# Mutating a minibinder against ribonuclease VapC

The target is ribonuclease VapC from Alphaproteobacteria.

Target sequence: MRPIRVESRAFVDSNVLLYTIDDDEAKALRAYEIMDEGPLISVQVLNEFTNVARKKFKLDWPDVRDGLEHIRECCEILPLNLGVHLRAIEIAEANRIGVYDACLVAAADLAGCDVLYTEDMNHGQRIGGVTLRNPFV

Starting binder sequence: NIERIIKHIEFLKPTIKFRFRILVRMIIRIIEEIEEADDLDEEEKEELIEENIEKIEKHARLFKKLVELLKEAIEELEEEIEKQ

A model of the two together, with the target as the first chain:
């Protein structure tokens, strides 16, 4: 049995973080709780947050920049490198999920997270070392 | 734990500030859209306002809830300091 691991941290999808700027009180508060825990995200999450904040929520660039800065202060940001890409391809094929979802799972798996918080994937599914969890159910 | 409470407060402060900016931006955008919509009659302008009023109310309630959470955290901090 391997030595005791350092406390495992959760990885968070952009669709969860976007509730921090949305008007659904219960989901927004839950997203804030998750963010307060200091979770991991990837650069892809920052990019997806930016795109939706601009297009759906019509935030101007100063507001988007402030929101991204807050996210970066609260979350640990992981890169998208070749290793993540290669793992993501394996996950996408094996689990029949989209490549961008697979990239999130791959990043979480390689970082040693045991949970990925996401609304748009199959709650309870385990991929590699990562359990997909919808934090709103 | 005093350290945990302080960390929570330091998370809430920028969160509340950001949320307030979203609320203010939404209201300003609605006002600007009405001012720039010279071709809308008064009924059309009223419909525009009502379509957005529920969103404004929801954002305002969320802002108030976050302020309440900050108040609670400050009260918790004061209690823990008095125990020291």
């Amino acid at each position: 049995m391997r030595p005791i691991r350092v406390e495992s941290r959760a990885f968070v999808d952009s669709n969860v973080l976007l509730y921090t700027i949305d008007d659904d009180e219960a989901k927004a508060l839950r997203a804030y709780e998750i963010m307060d825990e200091g979770p991991l995200i990837s650069v892809q999450v920052l990019n997806e947050f930016t795109n939706v904040a601009r297009k759906k929520f019509k935030l101007d660039w100063p507001d988007v920049r402030d929101g991204l800065e807050h996210i970066r202060e609260c979350c640990e940001i992981l890169p998208l490198n070749l290793g993540v890409h290669l793992r993501a391809i394996e996950i996408a094929e094996a689990n029949r999920i989209g490549v961008y979802d697979a990239c999130l799972v791959a990043a979480a798996d390689l970082a040693g997270c045991d949970v990925l918080y996401t609304e748009d994937m199959n709650h309870g599914q385990r991929i590699g070392g990562v359990t997909l969890r919808n934090p709103f159910v | 734990n005093i350290e945990r409470i302080i960390k929570h407060i330091e998370f809430l402060k920028p969160t509340i500030k950001f949320r307030f900016r979203i609320l203010v931006r939404m209201i300003i955008r609605i006002i600007e859209e009405i001012e720039e919509a010279d071709d809308l009659d008064e009924e059309e302008k009223e419909e525009l306002i009502e379509e957005n009023i529920e969103k404004i109310e929801k954002h305002a309630r969320l802002f108030k809830k976050l302020v309440e959470l900050l108040k609670e955290a400050i009260e918790e901090l004061e209690e823990e300091i008095e125990k020291q």

Every structure and binding outcome here is a computed prediction, and none has been measured.

## 1. L69F

Each mutant is compared with its parent sequence, the best design so far, which for now is the starting binder. L69, on the binder's second helix, only grazes target L29. Is L69F predicted to help or harm the complex?

Result: Neither. It is roughly neutral, and the parent sequence stays.

The larger phenylalanine does rest against target L29, but the closer contact brings no clear advantage.

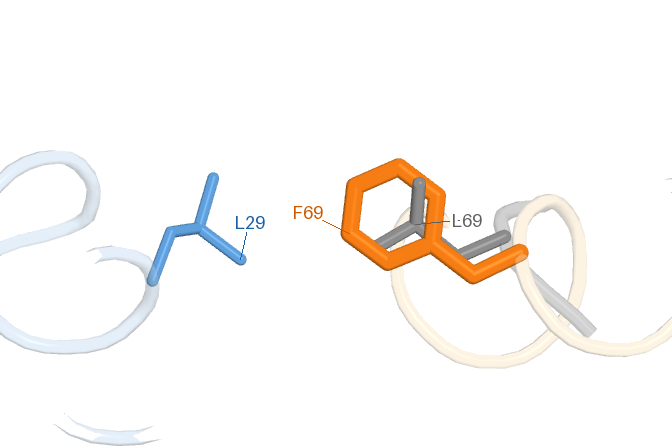
L69F beside target L29, with the old side chain in gray, the new one in orange and the target residue in blue. The close-ups each come from a single predicted structure, whose polar contacts are dashed; the text counts only contacts that most of the models share.

## 2. H59Y

Binder H59, also on the second helix, lies against target D23. Does H59Y give VapC a stronger predicted partner?

Result: No, an equivalent one, so H59 stays.

Tyrosine keeps the D23 contact and adds a hydrogen bond to the backbone of target I21. Such bonds often replace bonds to water, which may leave little net gain.

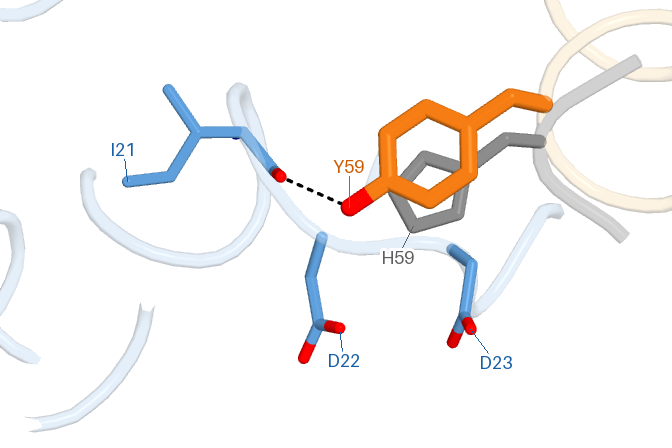
H59Y with target I21, D22 and D23.

## 3. L69M

This mutant puts flexible methionine in place of the leucine that skims target L29. Is it true that L69M is predicted to bind more poorly than the parent sequence?

Result: No, modelled binding is comparable, and L69 remains.

Methionine brushes target L29 just as lightly. Position 69 seems to accept several hydrophobic shapes.

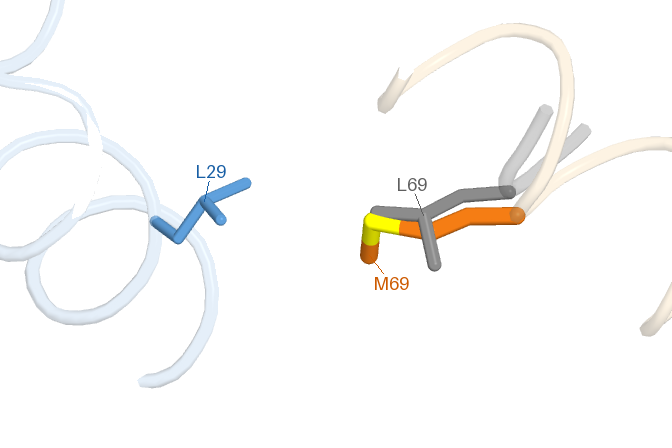
L69M next to target L29.

## 4. F11H

On the binder's first helix, F11 nestles among target Y32, M35, D36, H70 and C74. Would F11H make predicted binding worse or better?

Result: Worse. The parent sequence keeps F11.

Histidine touches target D36 and hydrogen-bonds to its side chain and backbone, but gives up the rest of the patch. Other contacts shift too: binder P14 moves from target H70 to E73, and binder I22 leaves target I21. A smaller, more polar ring probably cannot replace phenylalanine's broad nonpolar contact.

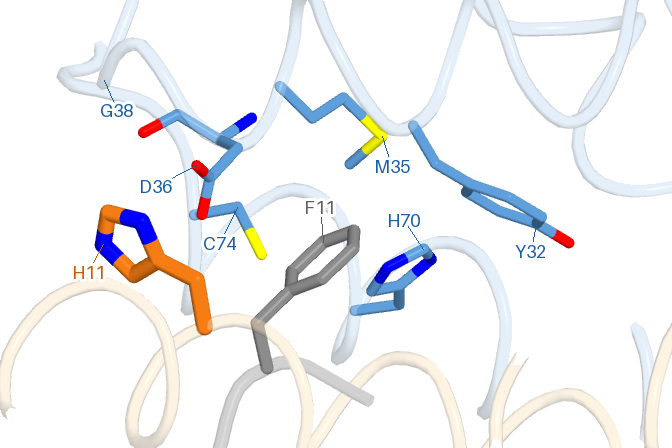
F11H among target Y32, M35, D36, H70 and C74.

## 5. F11S

F11S swaps the same ring, which spans the target from Y32 across to C74, for a small polar side chain. What happens to predicted binding?

Result: It likely goes down, so the mutation is dropped.

Serine makes only a hydrogen bond to target D36. As with F11H, binder R25 also loses its salt bridge to target D60. Both mutants suggest that bonding to D36 is a poor trade for covering the patch.

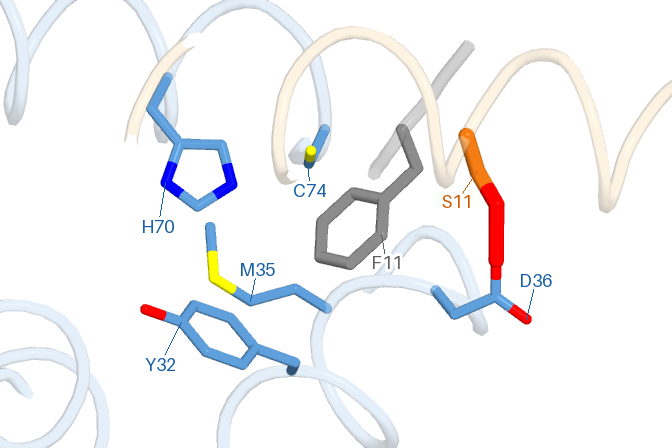
F11S with target Y32, M35, D36, H70 and C74.

## 6. K17D

Binder K17 sits on the first helix with no lasting contact to the target. Is the charge reversal K17D harmful or helpful to the modelled complex?

Result: Neither, and K17 is retained.

Aspartate finds no steady partner either, which probably explains why the sign of the charge matters so little here.

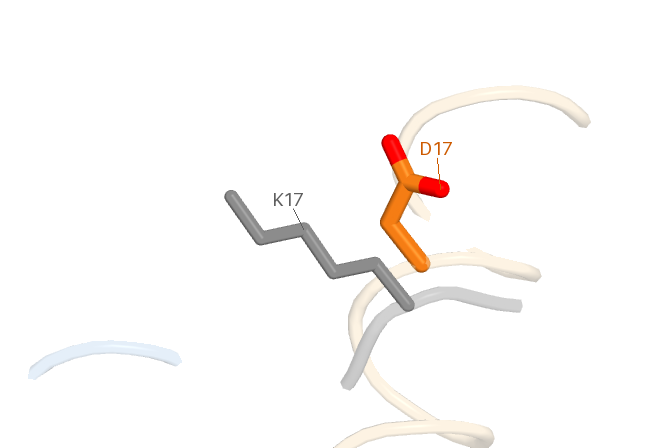
K17D, with no target residue close enough to be drawn.

## 7. R19S

From the first helix, binder R19 hydrogen-bonds to the backbone of target T20 and D22 and leans on target I21. Is R19S expected to give VapC a stronger partner?

Result: No, a weaker one is predicted. R19 stays.

Serine has no stable contact with the target. New interactions elsewhere, including a salt bridge from binder R61 to target E25, do not make up the difference. Arginine's length and hydrogen-bond donors likely let it reach backbone oxygens that serine cannot.

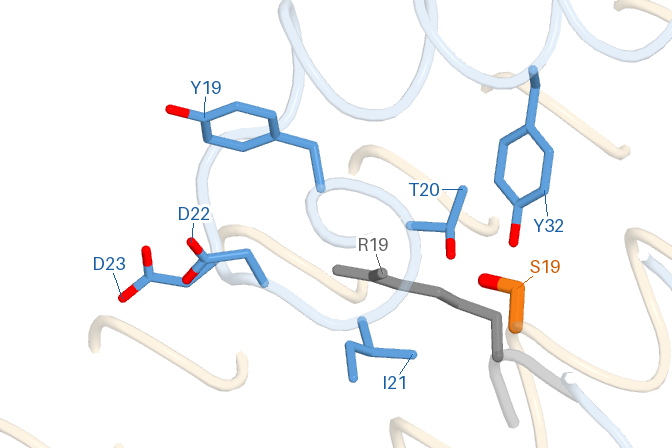
R19S facing target T20, I21, D22 and their neighbors.

## 8. R21Y

Binder R21, on the first helix, forms a salt bridge with target D66. Does the R21Y mutant bind more poorly in the prediction?

Result: No, computed binding is comparable, and the parent sequence is unchanged.

Tyrosine only brushes target D63 and D66. The lost salt bridge appears dispensable, perhaps because water competes well for these charges.

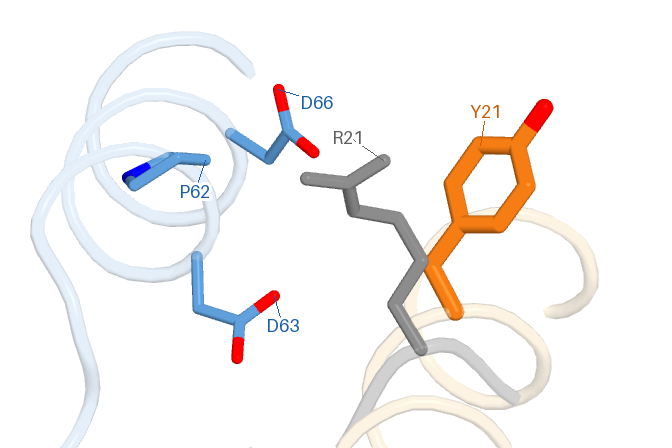
R21Y near target P62, D63 and D66.

## 9. F20G

Binder F20 lies on the first helix without steadily touching VapC. Would removing its side chain through F20G make predicted binding worse or better?

Result: Neither better nor worse, so F20 is kept.

Glycine makes no steady contact either, consistent with a position outside the interface. Glycine does tend to destabilize helices, however, and this outcome says little about the binder's own stability.

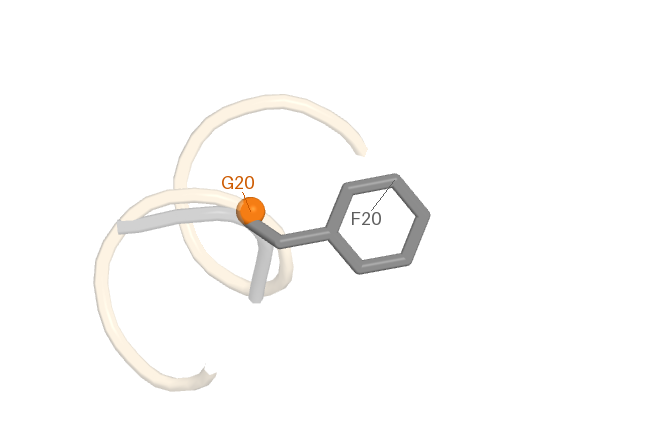
F20G, with no target residue near enough to show.

## 10. R61K

On the second helix, binder R61 makes glancing contact with target E25. What happens to modelled binding with R61K?

Result: It likely stays put, and the mutation is not carried forward.

Lysine keeps the positive charge and forms a salt bridge with target E25. Gaining this charge pair seems to matter as little as losing one did in R21Y.

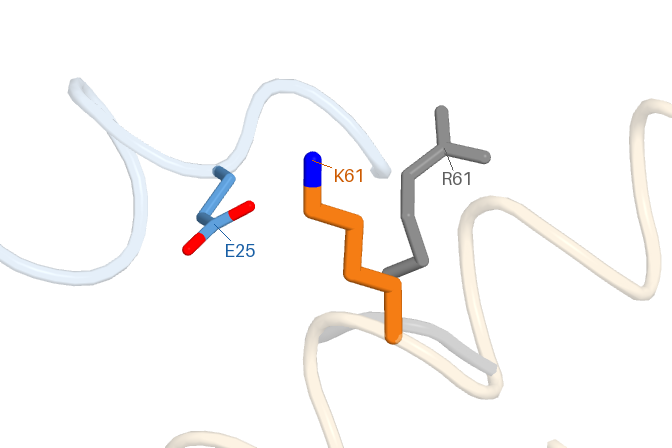
R61K beside target E25.

## 11. L62F

Binder L62, on the second helix, sits against E25, A28 and L29 of a target helix. Is L62F predicted to be harmful or helpful?

Result: Harmful, by a large margin. The parent sequence keeps L62.

Phenylalanine retains those contacts and also reaches target Y32. Meanwhile, binder L66 loses its hold on Y32, and binder F11 loses target H70. The ring may be too bulky for this spot, disturbing the fit of its neighbors even as it touches more of the target itself.

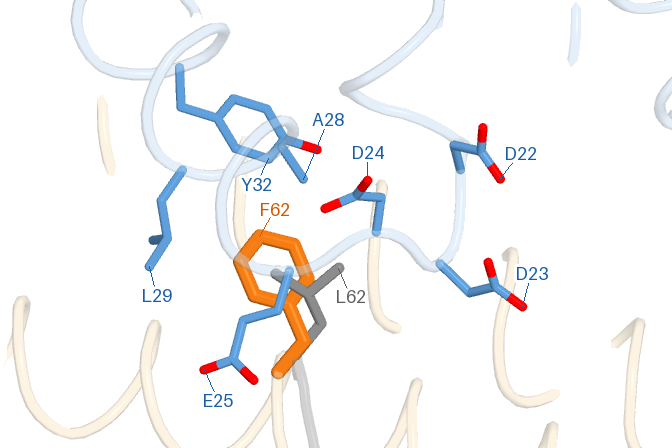
L62F with target E25, A28, L29, Y32 and the D22 to D24 loop.

## 12. E47D

Binder E47, earlier in the second helix, has no regular partner on the target. Does E47D make a stronger predicted binder?

Result: No, an equivalent one, and E47 remains.

Aspartate likewise stays clear of VapC. Shortening a side chain away from the interface while keeping its charge probably changes little that the target encounters.

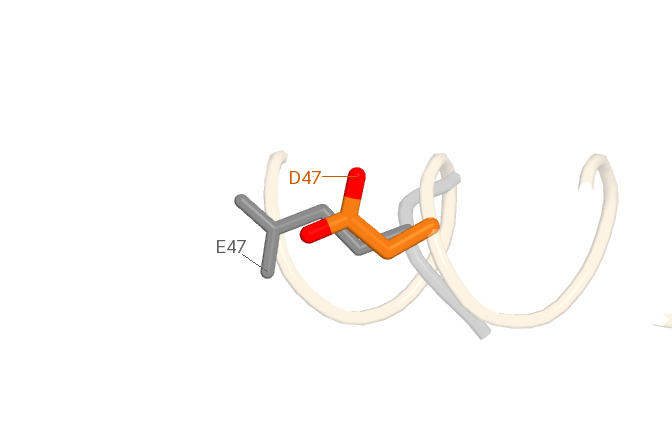
E47D, with no target residue within drawing distance.

## 13. R61Q

R61Q removes the charge from the binder arginine that grazes target E25. Is it true that this weakens predicted binding?

Result: No, it comes out comparable. The parent sequence still carries R61.

Glutamine also touches E25 only lightly. With arginine, lysine and glutamine faring alike, a positive charge looks optional here.

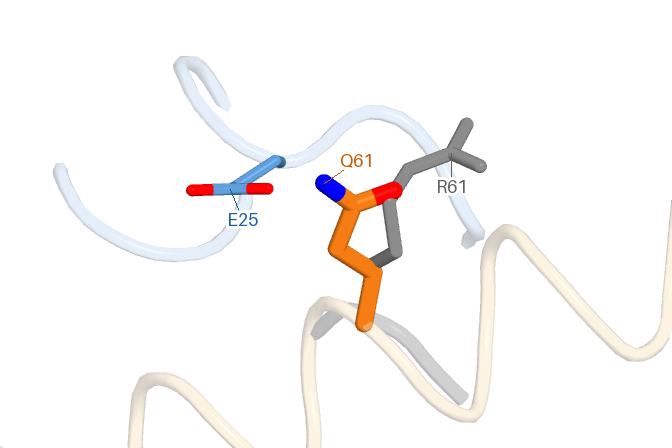
R61Q next to target E25.

## 14. L62I

L62I replaces the leucine lying against target E25, A28 and L29 with its isomer. Would modelled binding get worse or better?

Result: Better. The L62I mutant becomes the parent sequence.

Isoleucine keeps target E25 and A28 but trades L29 for the loop residue D23, and binder R19 gains a hydrogen bond to target Y32. Isoleucine branches closer to the backbone without adding volume. Taken with L62F, this suggests a snug site where shape matters and extra bulk is costly.

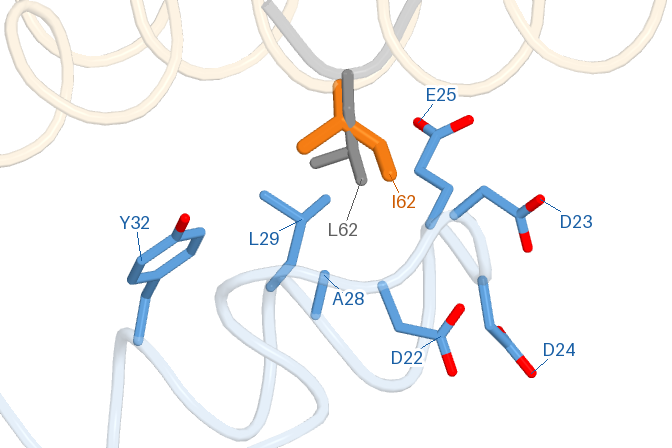
L62I among target D23, E25, A28, L29 and Y32.

## 15. H59Y with I62 in place

In the new parent sequence, binder H59 rests on target D22 and D23. What happens to predicted binding when H59Y is made in this setting?

Result: It likely stays put, so histidine is kept.

Tyrosine holds both contacts and again bonds to the backbone of target I21. Binder R19 loses contact with I21, and its hydrogen bond to target Y32 gives way to simple packing. The gains and losses may cancel.

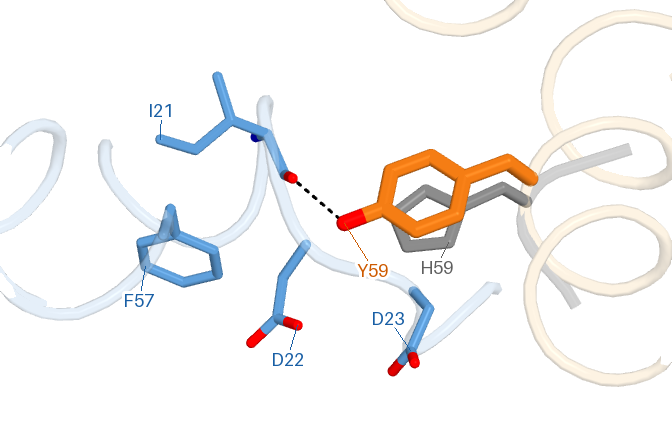
H59Y with target I21, D22, D23 and F57.

## 16. R25M

Binder R25, on the first helix, forms salt bridges with target D60 and D63 and lies against the latter. Does R25M help or harm the predicted complex?

Result: Neither. It is roughly neutral, and R25 stays.

Methionine merely skims D63, but binder F18, R21 and R29 pick up packing against target L59, D63 and K58, respectively. These contacts may compensate, or the salt bridges may contribute little to begin with.

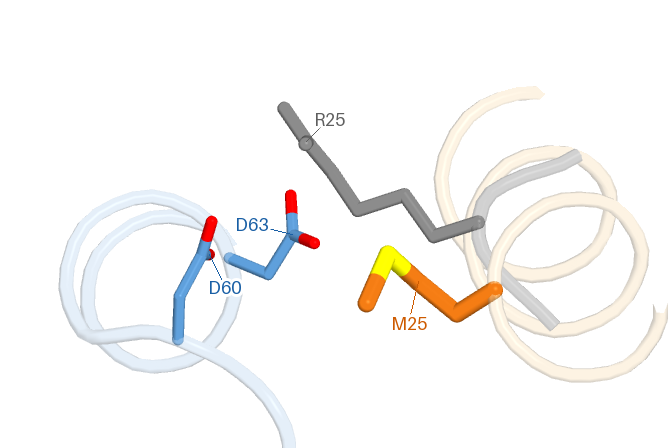
R25M near target D60 and D63.

## 17. P14I

Binder P14 sits within the first helix, against target H70. Does P14I give VapC a stronger predicted partner than the parent sequence?

Result: Yes, a stronger one is predicted. P14I joins L62I in the parent sequence.

Isoleucine only grazes target H70, E73 and C74, so its own contacts hardly explain the gain. Among the shifts nearby, binder T15 and F18 now press against H70 while binder F11 releases it. Proline strains helices and lacks a backbone NH, so replacing it may let this helix settle better on the target.

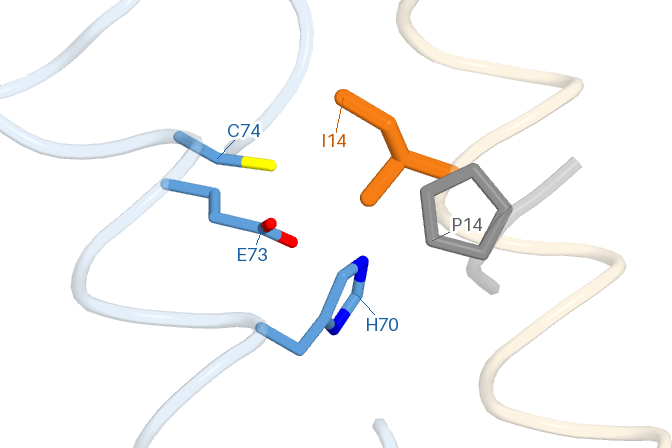
P14I with target H70, E73 and C74.

## 18. K7W

Near the start of the first helix, binder K7 lightly touches target D36. Is the K7W mutant expected to bind more poorly than the parent sequence?

Result: No, predicted binding is comparable, and K7 is retained.

Tryptophan lies against target R2 and P3 and hydrogen-bonds to the side chain and backbone of target D36. The contacts do not reveal why this brings no benefit.

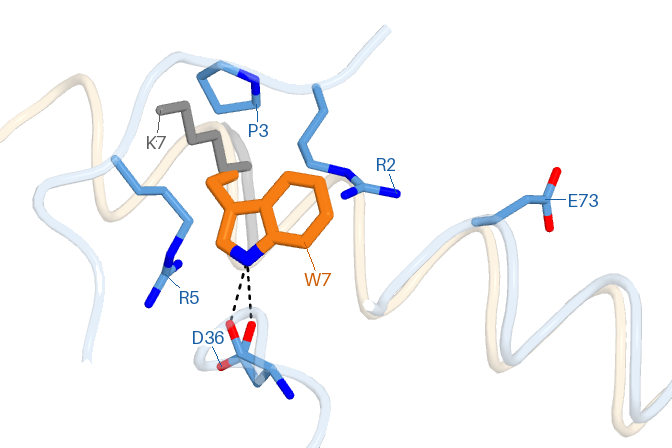
K7W with target R2, P3, R5, D36 and E73.

## The resulting design

The best design overall carries P14I and L62I. It is predicted to bind far better than the starting binder, and its interface is modelled with confidence.

Final binder sequence: NIERIIKHIEFLKITIKFRFRILVRMIIRIIEEIEEADDLDEEEKEELIEENIEKIEKHARIFKKLVELLKEAIEELEEEIEKQ

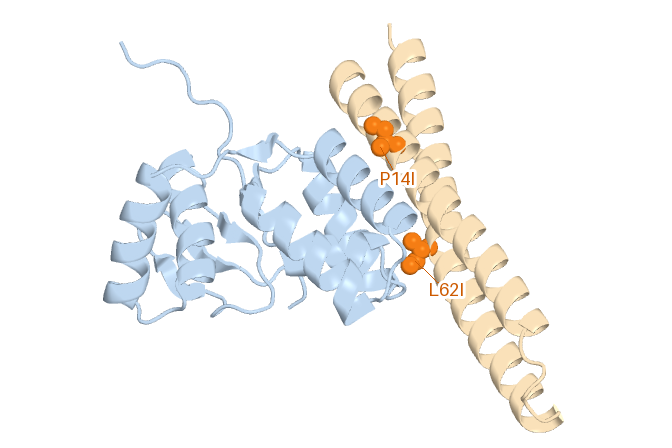
The whole complex, with VapC in pale blue, the binder in pale orange and the P14I and L62I side chains as orange spheres.

## What VapC wants from a binder

On the binder's first helix, the predictions favor a large nonpolar ring at position 11, where phenylalanine covers target Y32, M35, D36 and C74. They also favor a long hydrogen-bond donor at 19, where arginine reaches the backbone of target T20 and D22. Between them, isoleucine is preferred to proline at 14, possibly for the sake of the helix.

On the second helix, position 62 does best with a compact, branched hydrophobic side chain: isoleucine, beside target D23 and E25. Binder H8, T15, F18, I22, K58, K65 and L66 also line the modelled interface, but their preferences are untested.

The changes to avoid are smaller polar residues at 11, a short side chain at 19 and, above all, a bulky ring at 62. Binder positions 7, 21, 25, 59, 61 and 69 tolerate the mutations tried, even when a salt bridge or hydrogen bond comes or goes. The predictions favor keeping F11 and R19 and refining the fit at 14 and 62 over simply adding contacts.